# Tuning a nanobody against a Vibrio STAS domain protein

The target is a STAS domain-containing protein from Vibrio.

Target sequence: MRESIAISQLKHALVASIQADLSAGILADFCHELLSQLAENYIHGVLIDMAGVKTLDRQDIEALIQISLHVQVMGRQCIFVGFRPGIVMGLMNLGVDTSALCCAADLEQGLVLLRESQERRDG

Starting nanobody, numbered sequentially rather than by an antibody scheme: QVQLVESGGGLVQPGGSLRLSCAASGFTFSKSNMNWVRQPPGKGLEWVSDIRSSDGSTTYVDSVEGRFTIIRDNDKKMVYLQMTSLKTEDTAVYYCAKDYWGLGKLQLRHEGQGTQVTVSS

Backbone model:
Amino acid sequence: MRESIAISQLKHALVASIQADLSAGILADFCHELLSQLAENYIHGVLIDMAGVKTLDRQDIEALIQISLHVQVMGRQCIFVGFRPGIVMGLMNLGVDTSALCCAADLEQGLVLLRESQERRDG
Amino acid sequence: QVQLVESGGGLVQPGGSLRLSCAASGFTFSKSNMNWVRQPPGKGLEWVSDIRSSDGSTTYVDSVEGRFTIIRDNDKKMVYLQMTSLKTEDTAVYYCAKDYWGLGKLQLRHEGQGTQVTVSS
Repeated sequence: MRESIAISQLKHALVASIQADLSAGILADFCHELLSQLAENYIHGVLIDMAGVKTLDRQDIEALIQISLHVQVMGRQCIFVGFRPGIVMGLMNLGVDTSALCCAADLEQGLVLLRESQERRDG
Repeated sequence: QVQLVESGGGLVQPGGSLRLSCAASGFTFSKSNMNWVRQPPGKGLEWVSDIRSSDGSTTYVDSVEGRFTIIRDNDKKMVYLQMTSLKTEDTAVYYCAKDYWGLGKLQLRHEGQGTQVTVSS
């Protein structure tokens, strides 16, 4: 069975890899699964890997923003990584408000941001 | 201060070729992904191509794939767009752009005035 969004754990972060086609149902299931894992595990944050996303409409990005807000309400950081430049331009053209998003160029940079955030909370 | 200065545009016939240049300064060029975007007359910005700093890999919008080549030179801090088989729909102001990442930052920014490419018979 092909997974649309695969969730794995890397140290104290969940990494959600979006494989391709999104839908409201897929995003709702993803949100439910993600929040369940955050509640049950010793997890400091979430990295949402957008590298596999070649198309993204307004409804999809708005749902992803809501998911990131849910993660933040639970007191954890949510970082988007690996947006393709065509997607970034598309979001700019749509006028999507990205002011609440935390973004990094790739997974490695996202992990750095997550570690830096943890150090401030621990210190 | 980030600066991106485009040059190399001009008037060409359909089927012609042109090479655009972008001189960059004010940031760590070798660690930045670089892009070309364009603005056709009366339209918004369209993304054209990128080249990754990590491995030099490139991607292109479908309409230019096979015709345009993006090239970077880290020593000279230059980005180029080699255009061939130009079509009238390629007419636009072309900008190079740097991506910006972080809290509240998810965008491609062009900083220069751009360079006009006009494809006309």

All structures and binding outcomes here are computer predictions, not lab measurements.

1. Would Asn35Glu be a gain or a loss for binding? A large predicted loss. In the starting design, our first reference, Asn35 sits in the binder's CDR1 loop and just grazes the target's Pro85. With glutamate, the binder cannot be placed on the target with confidence. A longer, charged side chain may be a poor neighbour for the nonpolar proline ring.

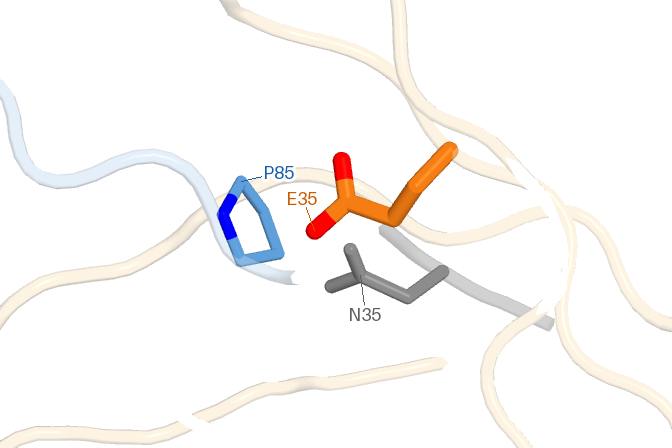
Asn35Glu beside the target's Pro85, with the old side chain in gray, the new one in orange and the target in blue. Here and below, any dashes link polar atoms that lie close in one sampled model; the text counts only contacts that most of the models share.

2. Would Leu108Glu make the binder hold the target any differently? Yes, it is predicted to bind far more weakly. The binder's Leu108 nestles against Pro85, Val88 and Met89, a hydrophobic patch on a target helix, while the mutant has no reliable docked position. Burying a carboxylate there would probably strip away its water without offering a polar partner in return.

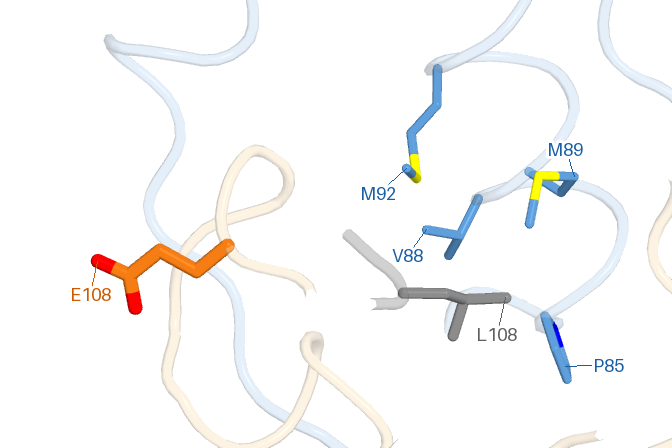
Leu108Glu overlaid on the reference pose, with the target's Pro85, Val88, Met89 and Met92.

3. Does the Arg52Leu mutant show enhanced affinity over the reference? No, its predicted affinity is greatly diminished. Arg52, in the binder's CDR2, only brushes the target's Ala105, yet with leucine no convincing complex emerges. So slight a contact does not explain so large a drop.

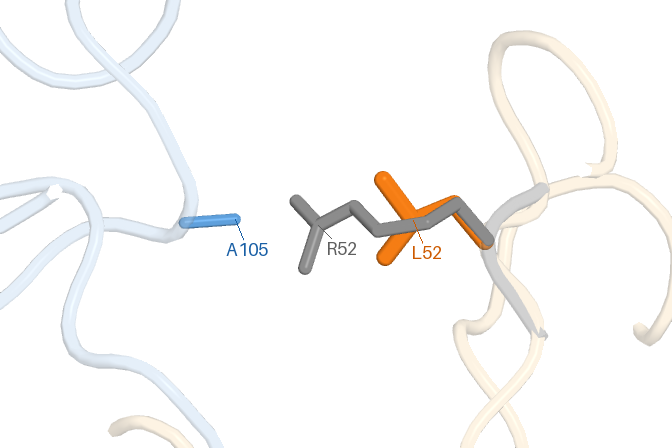
Arg52Leu overlaid on the reference pose, with the target's Ala105.

4. Would Trp101Leu compromise the binder's hold? Yes, the modelled hold weakens. The binder's Trp101 lies against the target's Phe83, Cys103, Ala104 and Ala105, and the mutant's placement is uncertain. Leucine is also hydrophobic, but it probably cannot cover the surface that the broad indole ring spans.

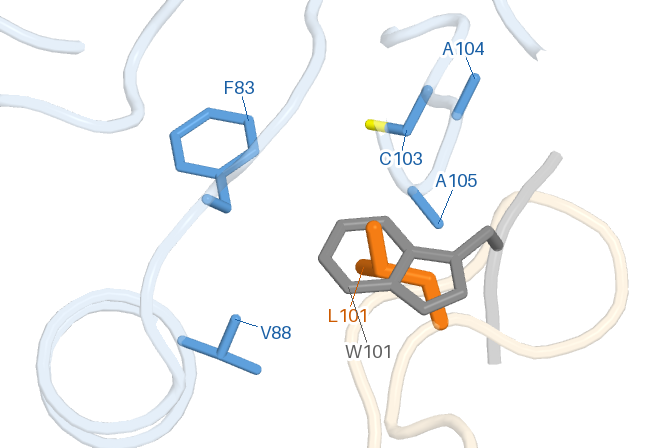
Trp101Leu with the target's Phe83, Val88, Cys103, Ala104 and Ala105.

5. How does Asp50Tyr affect the favourability of binding? It goes down in the prediction. Asp50, in the binder's CDR2, rests against the target's Pro85, whereas the tyrosine mutant finds no well-defined fit. Aromatic rings often stack well on proline, but this site may lack the room for one.

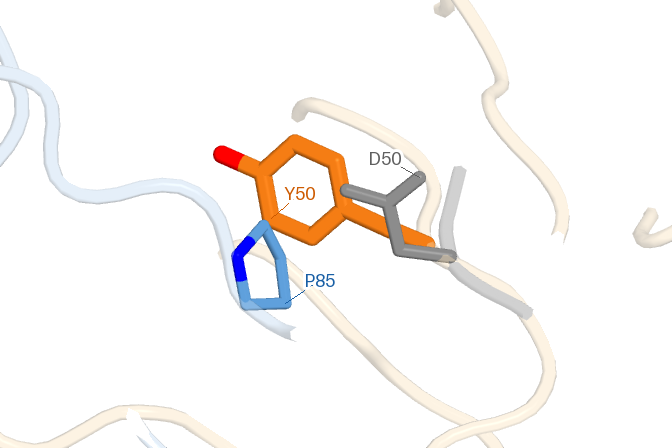
Asp50Tyr beside the target's Pro85.

6. How does Leu108Lys change binding? It is expected to erode it severely. The binder again gives up the leucine that meets the target's Pro85, Val88 and Met89, and no dependable pose remains. Since both charges fare badly here, the likely problem is placing any charge against this greasy patch.

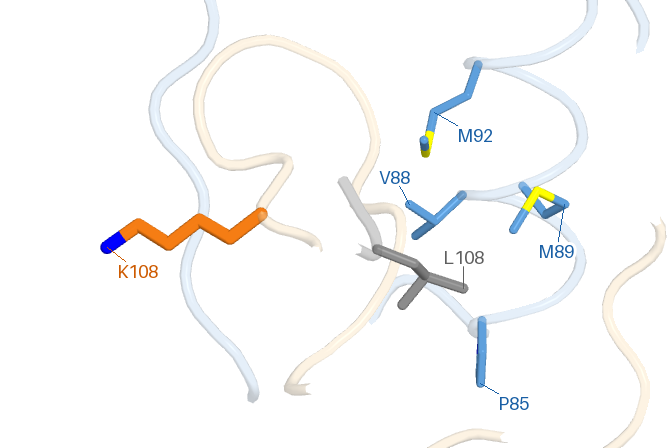
Leu108Lys overlaid on the reference pose, with the target's Pro85, Val88, Met89 and Met92.

7. Is Asn35Met a gain or a loss? A computed loss, though milder than with glutamate. The light touch of the binder's Asn35 on the target's Pro85 gives way to an uncertain complex. Methionine is neutral, which suggests that size or hydrogen bonding matters here as well as charge.

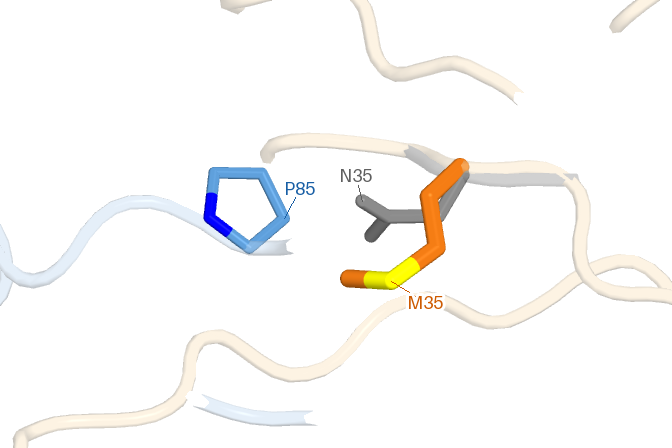
Asn35Met overlaid on the reference pose, with the target's Pro85.

8. Would the Asn35Asp mutant bind any differently from the reference? Yes, far more weakly, according to the prediction. Aspartate is nearly the same shape as the asparagine beside the target's Pro85, yet the binder no longer docks convincingly. The new negative charge, or the loss of the amide's hydrogen bond donor, is a plausible cause.

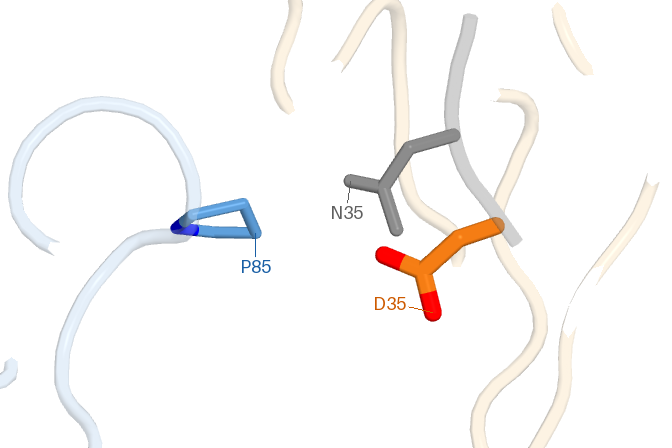
Asn35Asp beside the target's Pro85.

9. Does Asp50Ser enhance affinity? Yes, predicted affinity improves. The binder's Ser50 sits against the target's Pro85 just as aspartate does, so the contact alone does not explain the gain. A small, neutral side chain is probably cheaper to bury beside proline than a carboxylate. This mutant becomes the reference.

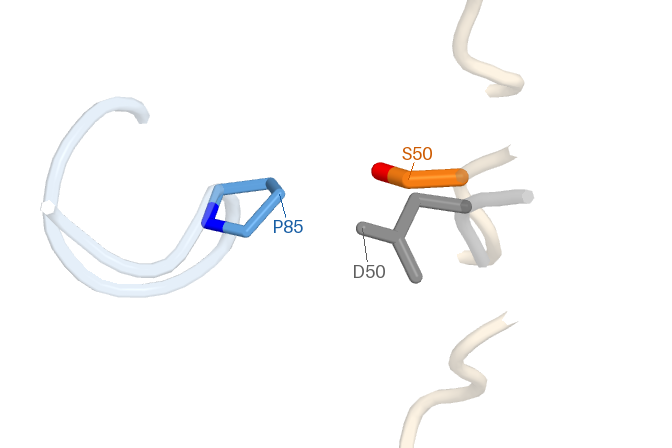
Asp50Ser beside the target's Pro85.

10. Is Lys31Ser likely to loosen the binder's grip? No, the modelled grip stays about the same. Neither lysine nor serine at this CDR1 position makes a lasting contact with the target, so there seems little to gain or lose. The reference keeps Lys31.

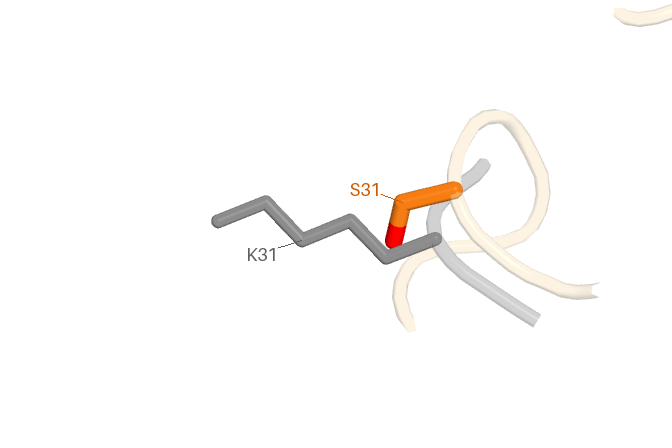
Lys31Ser, with no target residue close enough to draw.

11. What does Asn35Phe do to the favourability of binding? It falls sharply in the prediction. The binder's Asn35 skims the target's Pro85, but with phenylalanine there is no trustworthy arrangement of the two proteins. The ring may be too bulky for the space that asparagine occupies.

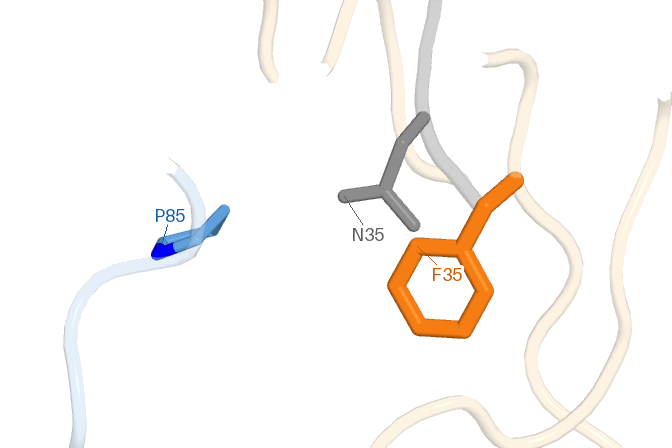
Asn35Phe beside the target's Pro85.

12. How does Asn35Tyr change binding? It badly erodes predicted binding. Tyrosine adds a hydroxyl to the ring, but the faint contact with the target's Pro85 is again replaced by an unsettled pose. Acidic, flexible and aromatic replacements all lose ground, suggesting that this binder position needs a small, neutral, polar side chain.

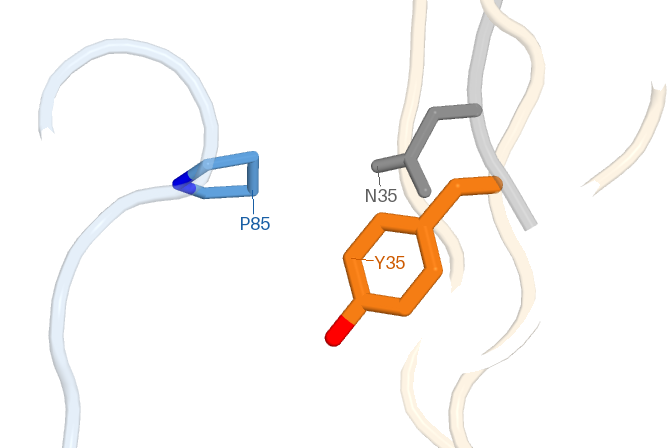
Asn35Tyr beside the target's Pro85.

13. Would Gln107Pro be a gain or a loss? A predicted gain. The binder's Gln107 only grazes the target's Val88 and Met92, whereas proline settles against Val88. Nearby, binder Leu103 picks up target Ala100, and binder Leu106 picks up target Met92. In exchange, the binder's Trp47, Ser50 and Trp101 lose their contacts with the target's Gly86, Pro85 and Phe83, respectively. Proline may help both by offering a nonpolar ring and by stiffening the backbone in a suitable shape. The reference now carries Asp50Ser and Gln107Pro.

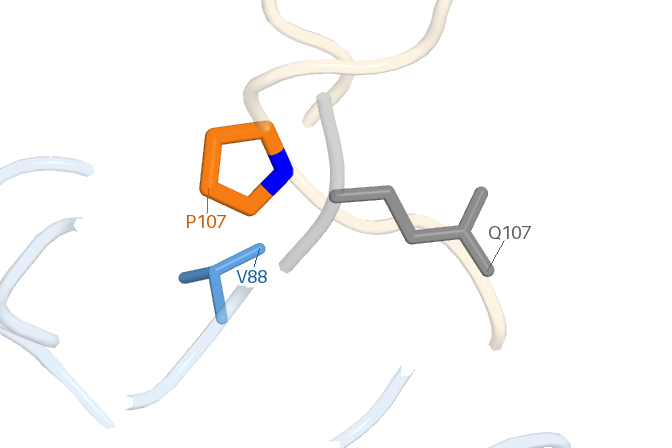
Gln107Pro with the target's Val88, the earlier binder overlaid on the mutant's pose.

14. Would Arg52His leave the binder binding any differently? No, the prediction is essentially unchanged. In the current reference, the binder's Arg52 has no persistent contact with the target, and histidine makes none either. The substitution is not carried forward.

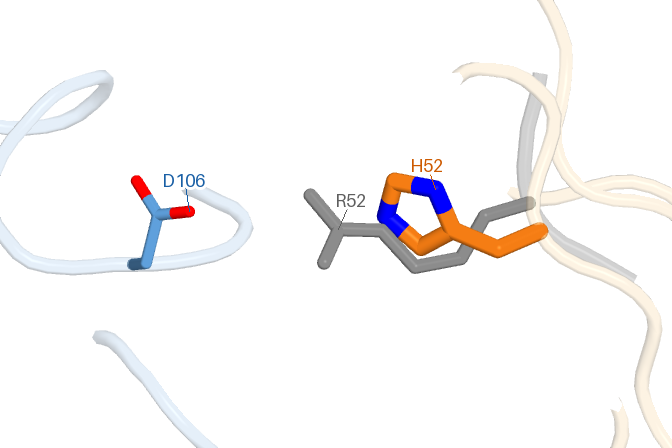
Arg52His with the target's Asp106.

15. Does Ser50Asp, which restores the original residue, enhance affinity? No, computed affinity is much diminished. Neither residue touches the target consistently in this setting, but contacts shift elsewhere. Binder Trp47 loses target Met89 and binder Leu108 loses target Pro85, while binder Leu45 gains target Met89 and Met92 and binder Pro107 gains target Phe83. One reading is that a charge near the hydrophobic patch disturbs the fit even without direct contact. Ser50 stays.

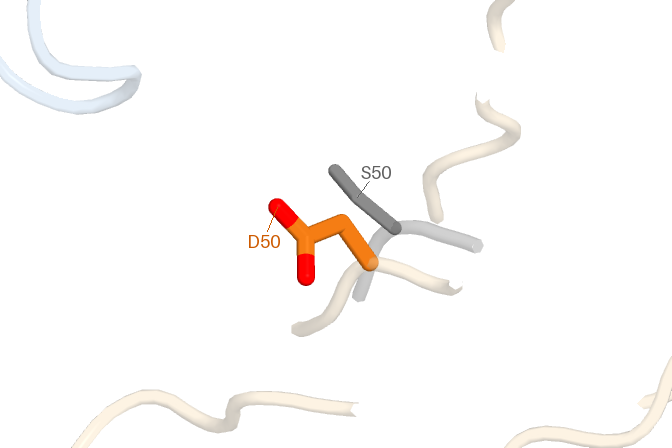
Ser50Asp, with no target residue close enough to draw.

16. Would Arg52Tyr compromise the hold? Probably not, as the predicted hold is about the same. Like arginine, tyrosine at this binder position forms no stable target contact, and the reference keeps Arg52. The tolerance of histidine and tyrosine contrasts with the result for leucine, but that substitution is made in the starting design, so either the side chain or its surroundings could account for the difference.

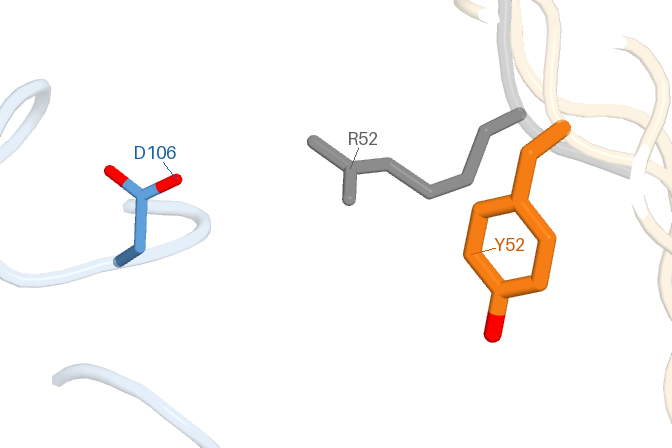
Arg52Tyr with the target's Asp106.

The best design overall carries Asp50Ser and Gln107Pro. It is predicted to bind far better than the starting nanobody, and its modelled interface is moderately confident.

Final sequence: QVQLVESGGGLVQPGGSLRLSCAASGFTFSKSNMNWVRQPPGKGLEWVSSIRSSDGSTTYVDSVEGRFTIIRDNDKKMVYLQMTSLKTEDTAVYYCAKDYWGLGKLPLRHEGQGTQVTVSS

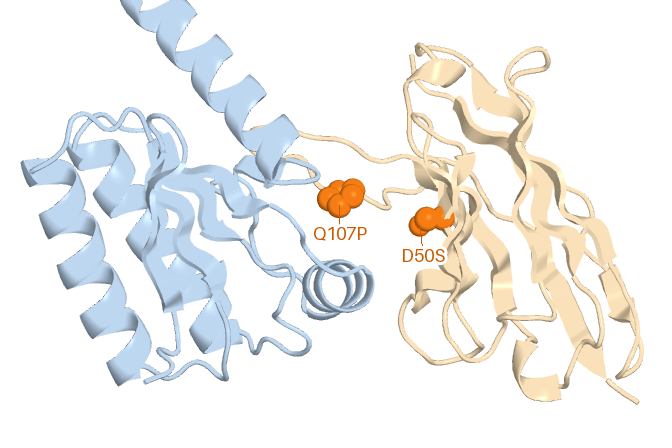
The final complex, with the target in pale blue, the binder in pale orange, and the Asp50Ser and Gln107Pro side chains as orange spheres.

What does this target want from a binder? The predictions favour nonpolar cover for the helix bearing its Pro85, Val88, Met89 and Met92. The binder supplies this through Val37, Trp47, Leu106, Pro107 and Leu108, with its Arg109 also leaning on target Met92. Along the target's stretch from Ala100 to Ala105, they favour a broad aromatic at binder position 101, accompanied by Leu103. Backbone hydrogen bonds complete the modelled interface, joining binder Gly102 to target Cys103, binder Gly104 to target Leu101, and binder Leu45 to target Asn93.

Near the target's Pro85, the predictions prefer small, neutral, polar binder residues: asparagine at 35 and serine at 50. Binder positions 31 and 52 offer no gain from the substitutions tried. The things to avoid in the binder are a charge of either sign at 108, an acidic or bulky side chain at 35 or 50, and trading Trp101 for the smaller leucine.